Shaping a nanobody against a winged helix-turn-helix protein

The binder covers a mostly helical surface of a winged helix-turn-helix domain-containing protein from Nitrogeniibacter aestuarii. Tyrosine and tryptophan rings lie there among arginines and aspartates, with loops and a short stretch of strand alongside.

Target sequence: MTQTLKLSVRVFVDDTIALGPGKLSLLESIADNGSISAAARAMGMSYARAWRLVDDMNRCFKTPLVITASGGKHGGGARVTDEGRQMLSVYREMQARVREAAADGYARIQPLLREHTED

Starting design, a 118-residue nanobody (VHH): QVQLQESGGGLVQAGGSLRLSCAASGSTFGFHMMGWYRQAPGKEREFVAAIIDNGDTDYADSVKGRFTISRDNAKNTVYLQMNSLKPEDTAVYYCAVYLKFAIGLRYWGQGTQVTVSS

The two are predicted to dock like this:
């Protein structure tokens, strides 16, 4: 399939993205891997970037979405809070409803698109 | 108490270079991440570069390849080498430091002006 509809929803506080596709994926990766370091590795991003994105995300919400976990003796673990899991669920539902709303518009655009871009 | 001393700002012609320094003190356990943000007139403060205590780095796309961040852990000092400066880089540059073992605890410097003339 050469034509696709790619949608992303970004929620901002000031100029900071509070929720978006990248931060959502990072939040999921932390939930799956139990640490920011392992999550970053799984996503192919630097640890410094992952850590900063977590910090940015946490600053956008009244309570943190990610906290340190005491899983090891030296720390280094992280977990997604109840609020973080709620935000994952809310964001995914919002994406689904936006896709439904965009369906008619996309159908009107499709016949005007090329199958492939010209070289 | 955490104290930050920034230096190295100034006026430079486009294509030139500057090196910013920020010395941090007042943390018992040291600093996990140190970095730089900047704020141009009428705009929000934006991320420039950061470095973790193990040397791992992150850069904004707009400065990657032109700016290099480094740190001296013994002196708790972070440096930003800014090369190939453009008028768009004109801003107040703020040092930011993050304490070890305290996610979300960030301290700001007073800022140093960088002005790039054409």

All structures and binding outcomes here are computed, not measured. Residues are numbered sequentially along each chain, without an antibody numbering scheme. Each variant is built on and compared with the incumbent, the best design so far, and every swap is in the binder.

What do p.Met33Gln in CDR1 and p.Arg106Phe in CDR3 together do to affinity for the target? Prediction: they lower it sharply. In the starting design, Met33 rests against target Trp51 and Arg52, and Arg106 against target Arg59. The variant cannot be placed reliably, so its contacts are unknown and neither swap can be blamed alone.

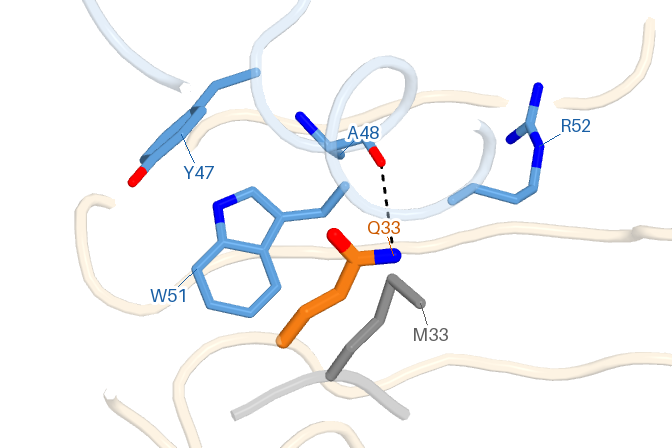
The p.Met33Gln site with target Tyr47, Ala48, Trp51 and Arg52, showing the old side chain in gray, the new in orange and the target's residues in blue. Only one of the repeated predictions is pictured each time, with dashes for its possible hydrogen bonds; some don't hold up in repeat predictions, and the text doesn't count them.

Following p.Asp56Ile in CDR2, how does the binder compare with the incumbent? Prediction: it binds worse. Binder Asp56 hydrogen-bonds to the backbone of target Tyr47 and Ala48, whereas isoleucine only grazes Ser46 and Ala48. A hydrocarbon side chain cannot accept those bonds, which probably explains the loss.

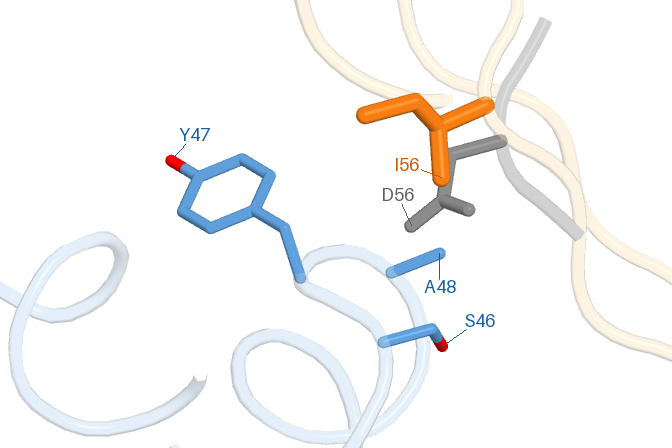
The p.Asp56Ile swap with target Ser46, Tyr47 and Ala48.

Does p.Ile52Lys in CDR2 compromise recognition of the target? Prediction: yes, severely. Ile52 nestles against target Tyr47 and Ala48, and with lysine no dependable binding arrangement emerges. A long, charged side chain seems poorly suited to this small nonpolar patch.

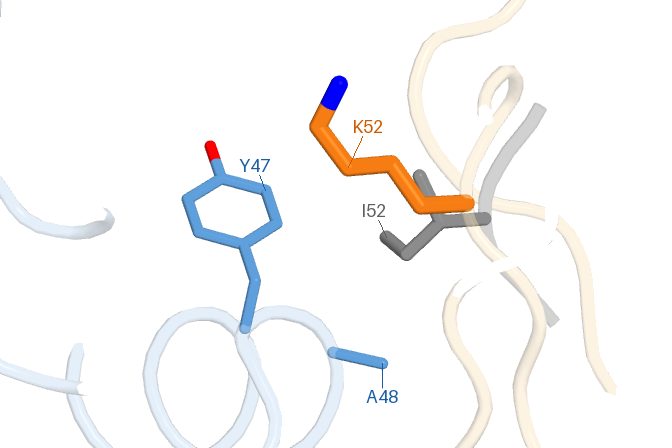
The p.Ile52Lys swap with target Tyr47 and Ala48.

Does p.Arg106Lys cost us anything in binding? Prediction: yes, binding weakens. Lysine forms a salt bridge with target Asp55 and, like arginine, sits near the positive Arg59. However, binder Gly104 loses its backbone hydrogen bond to Arg59, and Met33 leaves target Arg52. Keeping the charge is apparently insufficient; arginine's broad, flat tip may matter too.

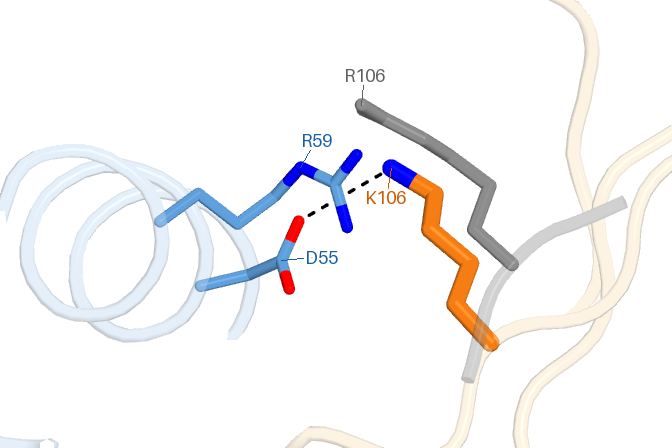
The p.Arg106Lys swap with target Asp55 and Arg59.

Does pairing p.Tyr98Phe with p.Ile103Pro, both in CDR3, hurt binding? Prediction: no, it helps. Phe98 keeps tyrosine's contacts with target Trp51 and Asp55. Pro103 retains isoleucine's contacts with Trp51 and Thr68, adds Val54 and makes a backbone hydrogen bond to Asn58. Binder Phe101 now reaches target Ala69 and Ser70, and Arg106 meets Asp55, though Gly104 gives up its bond to Arg59.

Proline may stiffen the loop in a shape that fits, but the two swaps share the credit. Both carry forward into the new incumbent.

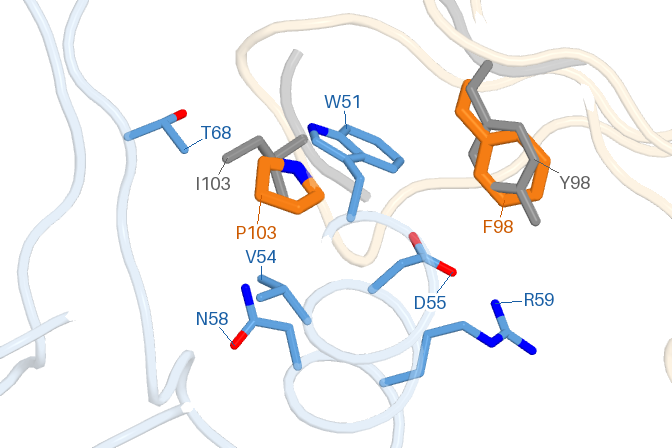
The p.Ile103Pro and p.Tyr98Phe swaps with target Trp51, Val54, Asp55, Asn58, Arg59 and Thr68.

What does p.Asp56Arg do to affinity? Prediction: it lowers it. Arginine merely brushes target Tyr47 and Ala48, without aspartate's hydrogen bonds to their backbone. Farther away, binder Phe101 loses target Ala69 and Arg106 stops packing against Asp55. Like isoleucine, arginine offers no side-chain acceptor, which this site appears to need.

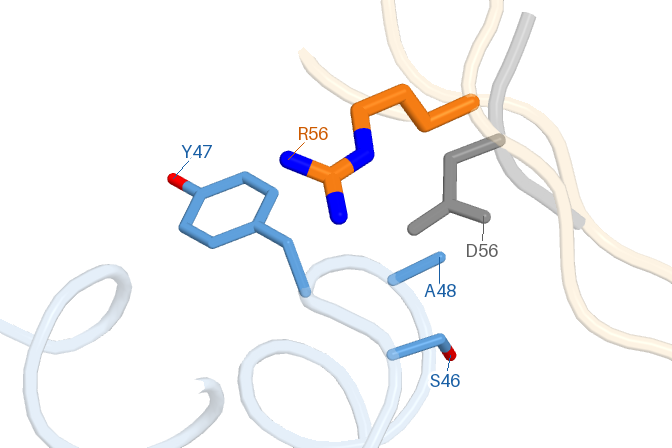
The p.Asp56Arg swap with target Ser46, Tyr47 and Ala48.

Following p.Ile52Phe, how does the binder compare with the incumbent? Prediction: it binds far worse. Isoleucine's fit against target Tyr47 and Ala48 gives way to a complex too uncertain to read. Since both lysine and phenylalanine fare badly, hydrophobicity alone seems insufficient, and the site may require a compact shape.

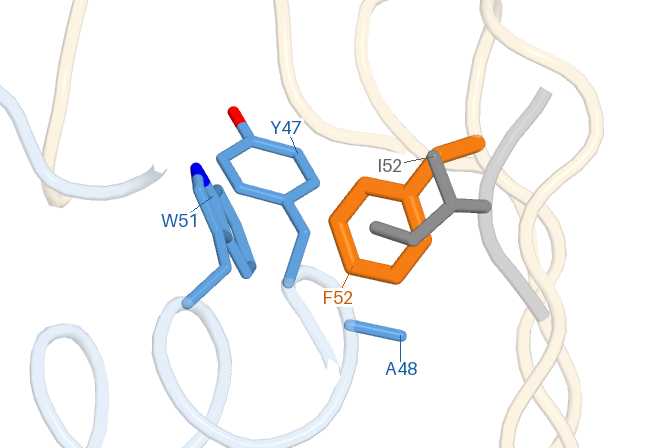
The p.Ile52Phe swap with target Tyr47, Ala48 and Trp51.

Does p.His32Leu in CDR1 compromise recognition? Prediction: yes, badly. His32 lies against target Tyr47 and Trp51 and hydrogen-bonds to Tyr47. Leucine removes both the ring and its polar atoms. With no trustworthy placement for the variant, this result cannot tell us which loss matters.

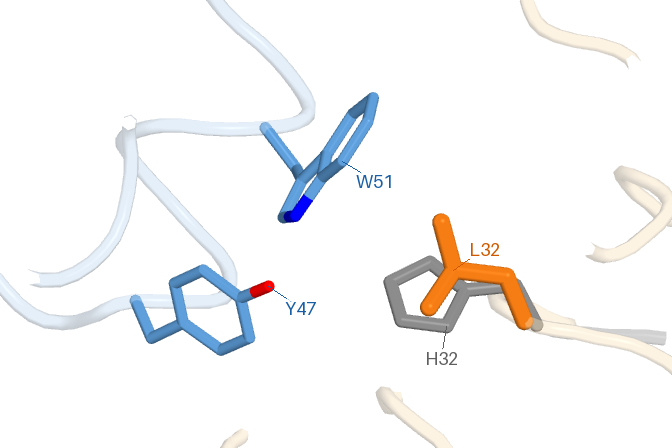
The p.His32Leu swap with target Tyr47 and Trp51.

Does combining p.His32Met with p.Lys100Ile in CDR3 cost us anything? Prediction: yes, binding weakens. Met32 keeps target Trp51 but loses Tyr47, while Ile100 presses on Trp51, which lysine only skimmed. Binder Asp53 gains a hydrogen bond to target His74, but Pro103 loses Val54 and Asn58, and Phe101 loses Ala69. The new contacts seem not to repay these losses, though the two swaps cannot be judged separately.

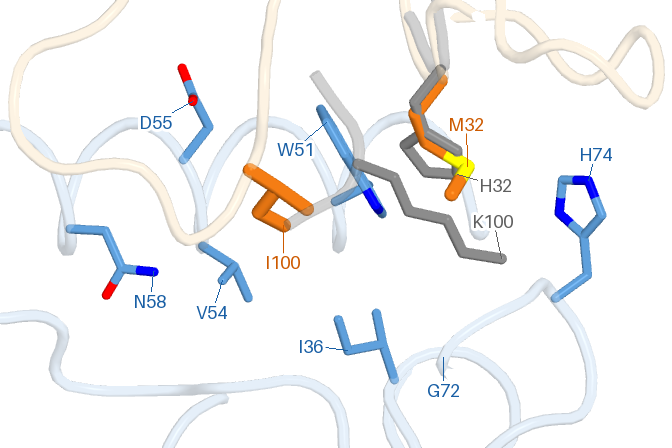
The p.Lys100Ile and p.His32Met swaps, with the old binder overlaid on the new pose, beside target Ile36, Trp51, Val54, Asp55, Asn58, Gly72 and His74.

Does p.Arg106Asn hurt binding? Prediction: yes, greatly. In the incumbent, Arg106 lies against target Asp55 and Arg59 and forms salt bridges with the target's Asp55 and Asp56. Short, neutral asparagine scarcely reaches this patch, and binder Pro103 also loses its bond to Asn58. Arginine's reach and charge appear to outweigh any repulsion from Arg59.

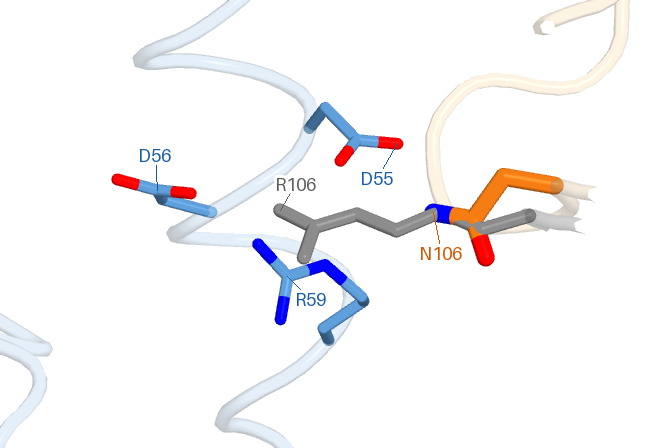
The p.Arg106Asn swap with target Asp55, Asp56 and Arg59.

What does p.Asp56Asn do to affinity? Prediction: nothing meaningful; it holds steady. Asparagine preserves the hydrogen bonds to the backbone of target Tyr47 and Ala48 and still sits against Ala48. Read alongside isoleucine and arginine, this suggests that a short acceptor matters more than negative charge. The incumbent keeps aspartate.

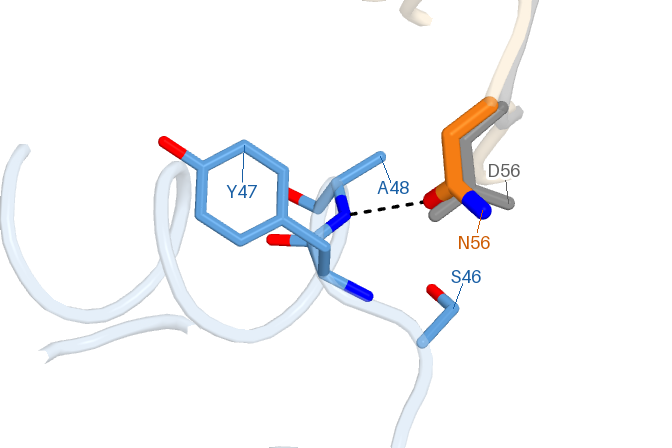
The p.Asp56Asn swap with target Ser46, Tyr47 and Ala48.

Following p.His32Phe, how does the binder compare with the incumbent? Prediction: it binds better. Phenylalanine gives up the hydrogen bond to target Tyr47 yet stays against both Tyr47 and Trp51, and binder Met33 gains contact with Ala48. A flat ring probably suits these aromatic neighbors in a way leucine and methionine do not. Phe32 joins Phe98 and Pro103 in the new incumbent.

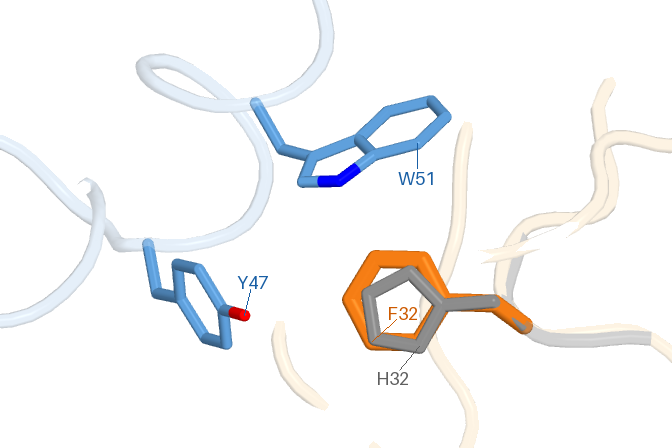
The p.His32Phe swap with target Tyr47 and Trp51.

Does p.Leu99Ile in CDR3 compromise recognition? Prediction: no, it is essentially unaffected. Both isomers make only glancing contact with target Trp51, so their branching probably matters little. Binder Phe101 adds a backbone hydrogen bond to target Thr68 without a clear benefit, and Leu99 stays.

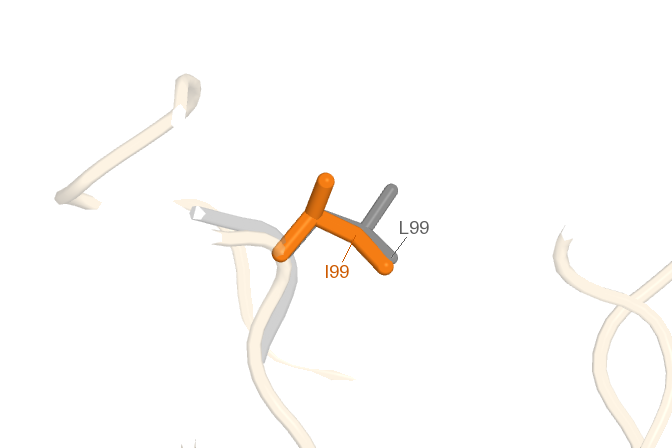
The p.Leu99Ile swap, with no target residue near enough to draw.

Does p.Phe32Glu cost us anything? Prediction: yes, binding weakens. Glutamate restores a hydrogen bond to target Tyr47 and keeps Trp51, but no longer lies against the tyrosine, and binder Met33 loses Ala48. This supports the inference that a ring at position 32 is worth more than the hydrogen bond.

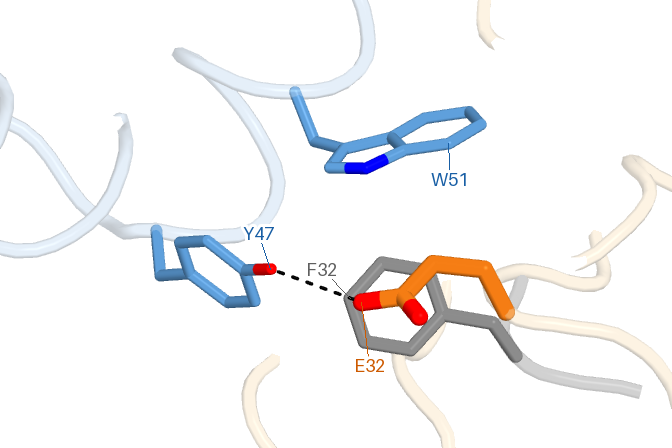
The p.Phe32Glu swap with target Tyr47 and Trp51.

Does pairing p.Phe101Ile with p.Leu105Val, both in CDR3, hurt binding? Prediction: yes, it does. Phe101 covers target Ala69 and Ser70, whereas Ile101 turns to Trp51. Position 105 remains peripheral, grazing Asp55 as leucine and Arg59 as valine, and binder Met33 loses target Arg52. Leaving Ala69 and Ser70 is a plausible cause, but neither swap is tested alone.

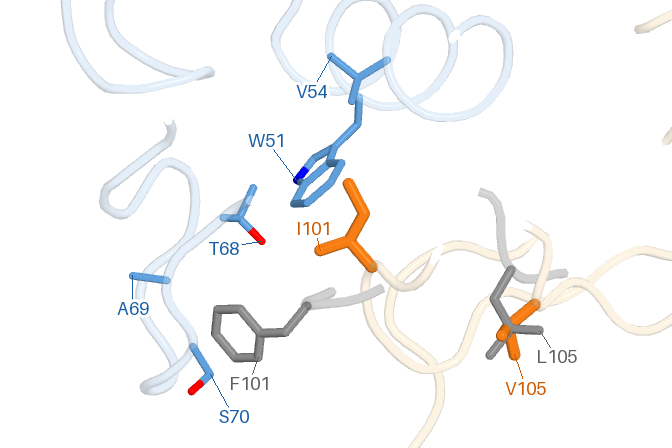
The p.Phe101Ile and p.Leu105Val swaps with target Trp51, Val54, Thr68, Ala69 and Ser70.

What does p.Thr57Leu in CDR2 do to affinity? Prediction: nothing meaningful. Either residue hydrogen-bonds to target Ser46 through its own backbone, which likely explains the tolerance. Binder Asp56 stops packing against target Ala48 and framework Glu44 against Asp14, at no evident cost. The incumbent keeps Thr57.

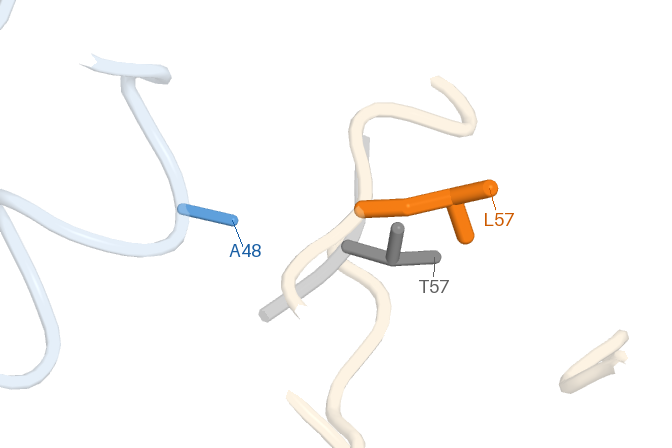
The p.Thr57Leu swap with target Ala48.

The best design overall carries p.His32Phe, p.Tyr98Phe and p.Ile103Pro. It is predicted to bind far better than the starting design, although confidence in its modelled interface is only moderate.

Final sequence: QVQLQESGGGLVQAGGSLRLSCAASGSTFGFFMMGWYRQAPGKEREFVAAIIDNGDTDYADSVKGRFTISRDNAKNTVYLQMNSLKPEDTAVYYCAVFLKFAPGLRYWGQGTQVTVSS

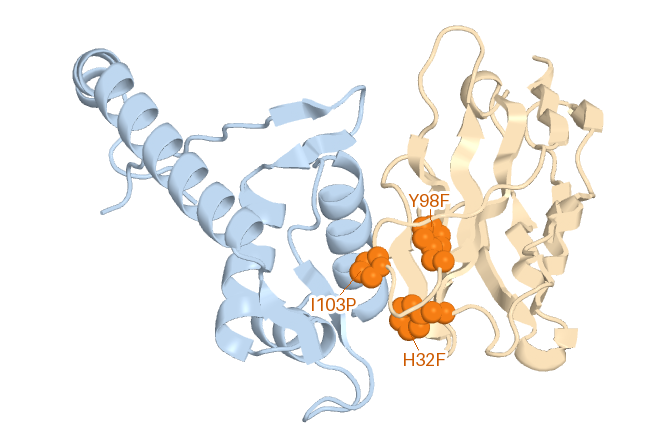
The whole final complex, with the target in pale blue, the binder in pale orange and side chains that differ from the start as orange spheres.

What does this target want from a binder? The predictions favor nonpolar cover over its Tyr47, Ala48 and Trp51, with an aromatic ring at binder position 32, preferably phenylalanine, and compact isoleucine at 52. In CDR3 they favor Phe98 and Pro103 as a pair around target Trp51, and keeping Phe101 at Ala69 and Ser70, though that evidence also comes from a double swap.

Among polar contacts, they favor aspartate or asparagine at binder position 56 for the backbone of target Tyr47 and Ala48, and arginine at 106 for the target's Asp55 and Asp56. Binder Met33, Phe47 and Asp58 also meet target Arg52, but none is tested alone. Positions 57 and 99 each tolerate the one alternative tried.

The predictions argue against nonaromatic side chains at 32, lysine or a bulky ring at 52, losing the acceptor at 56, and replacing Arg106, even with another positive residue.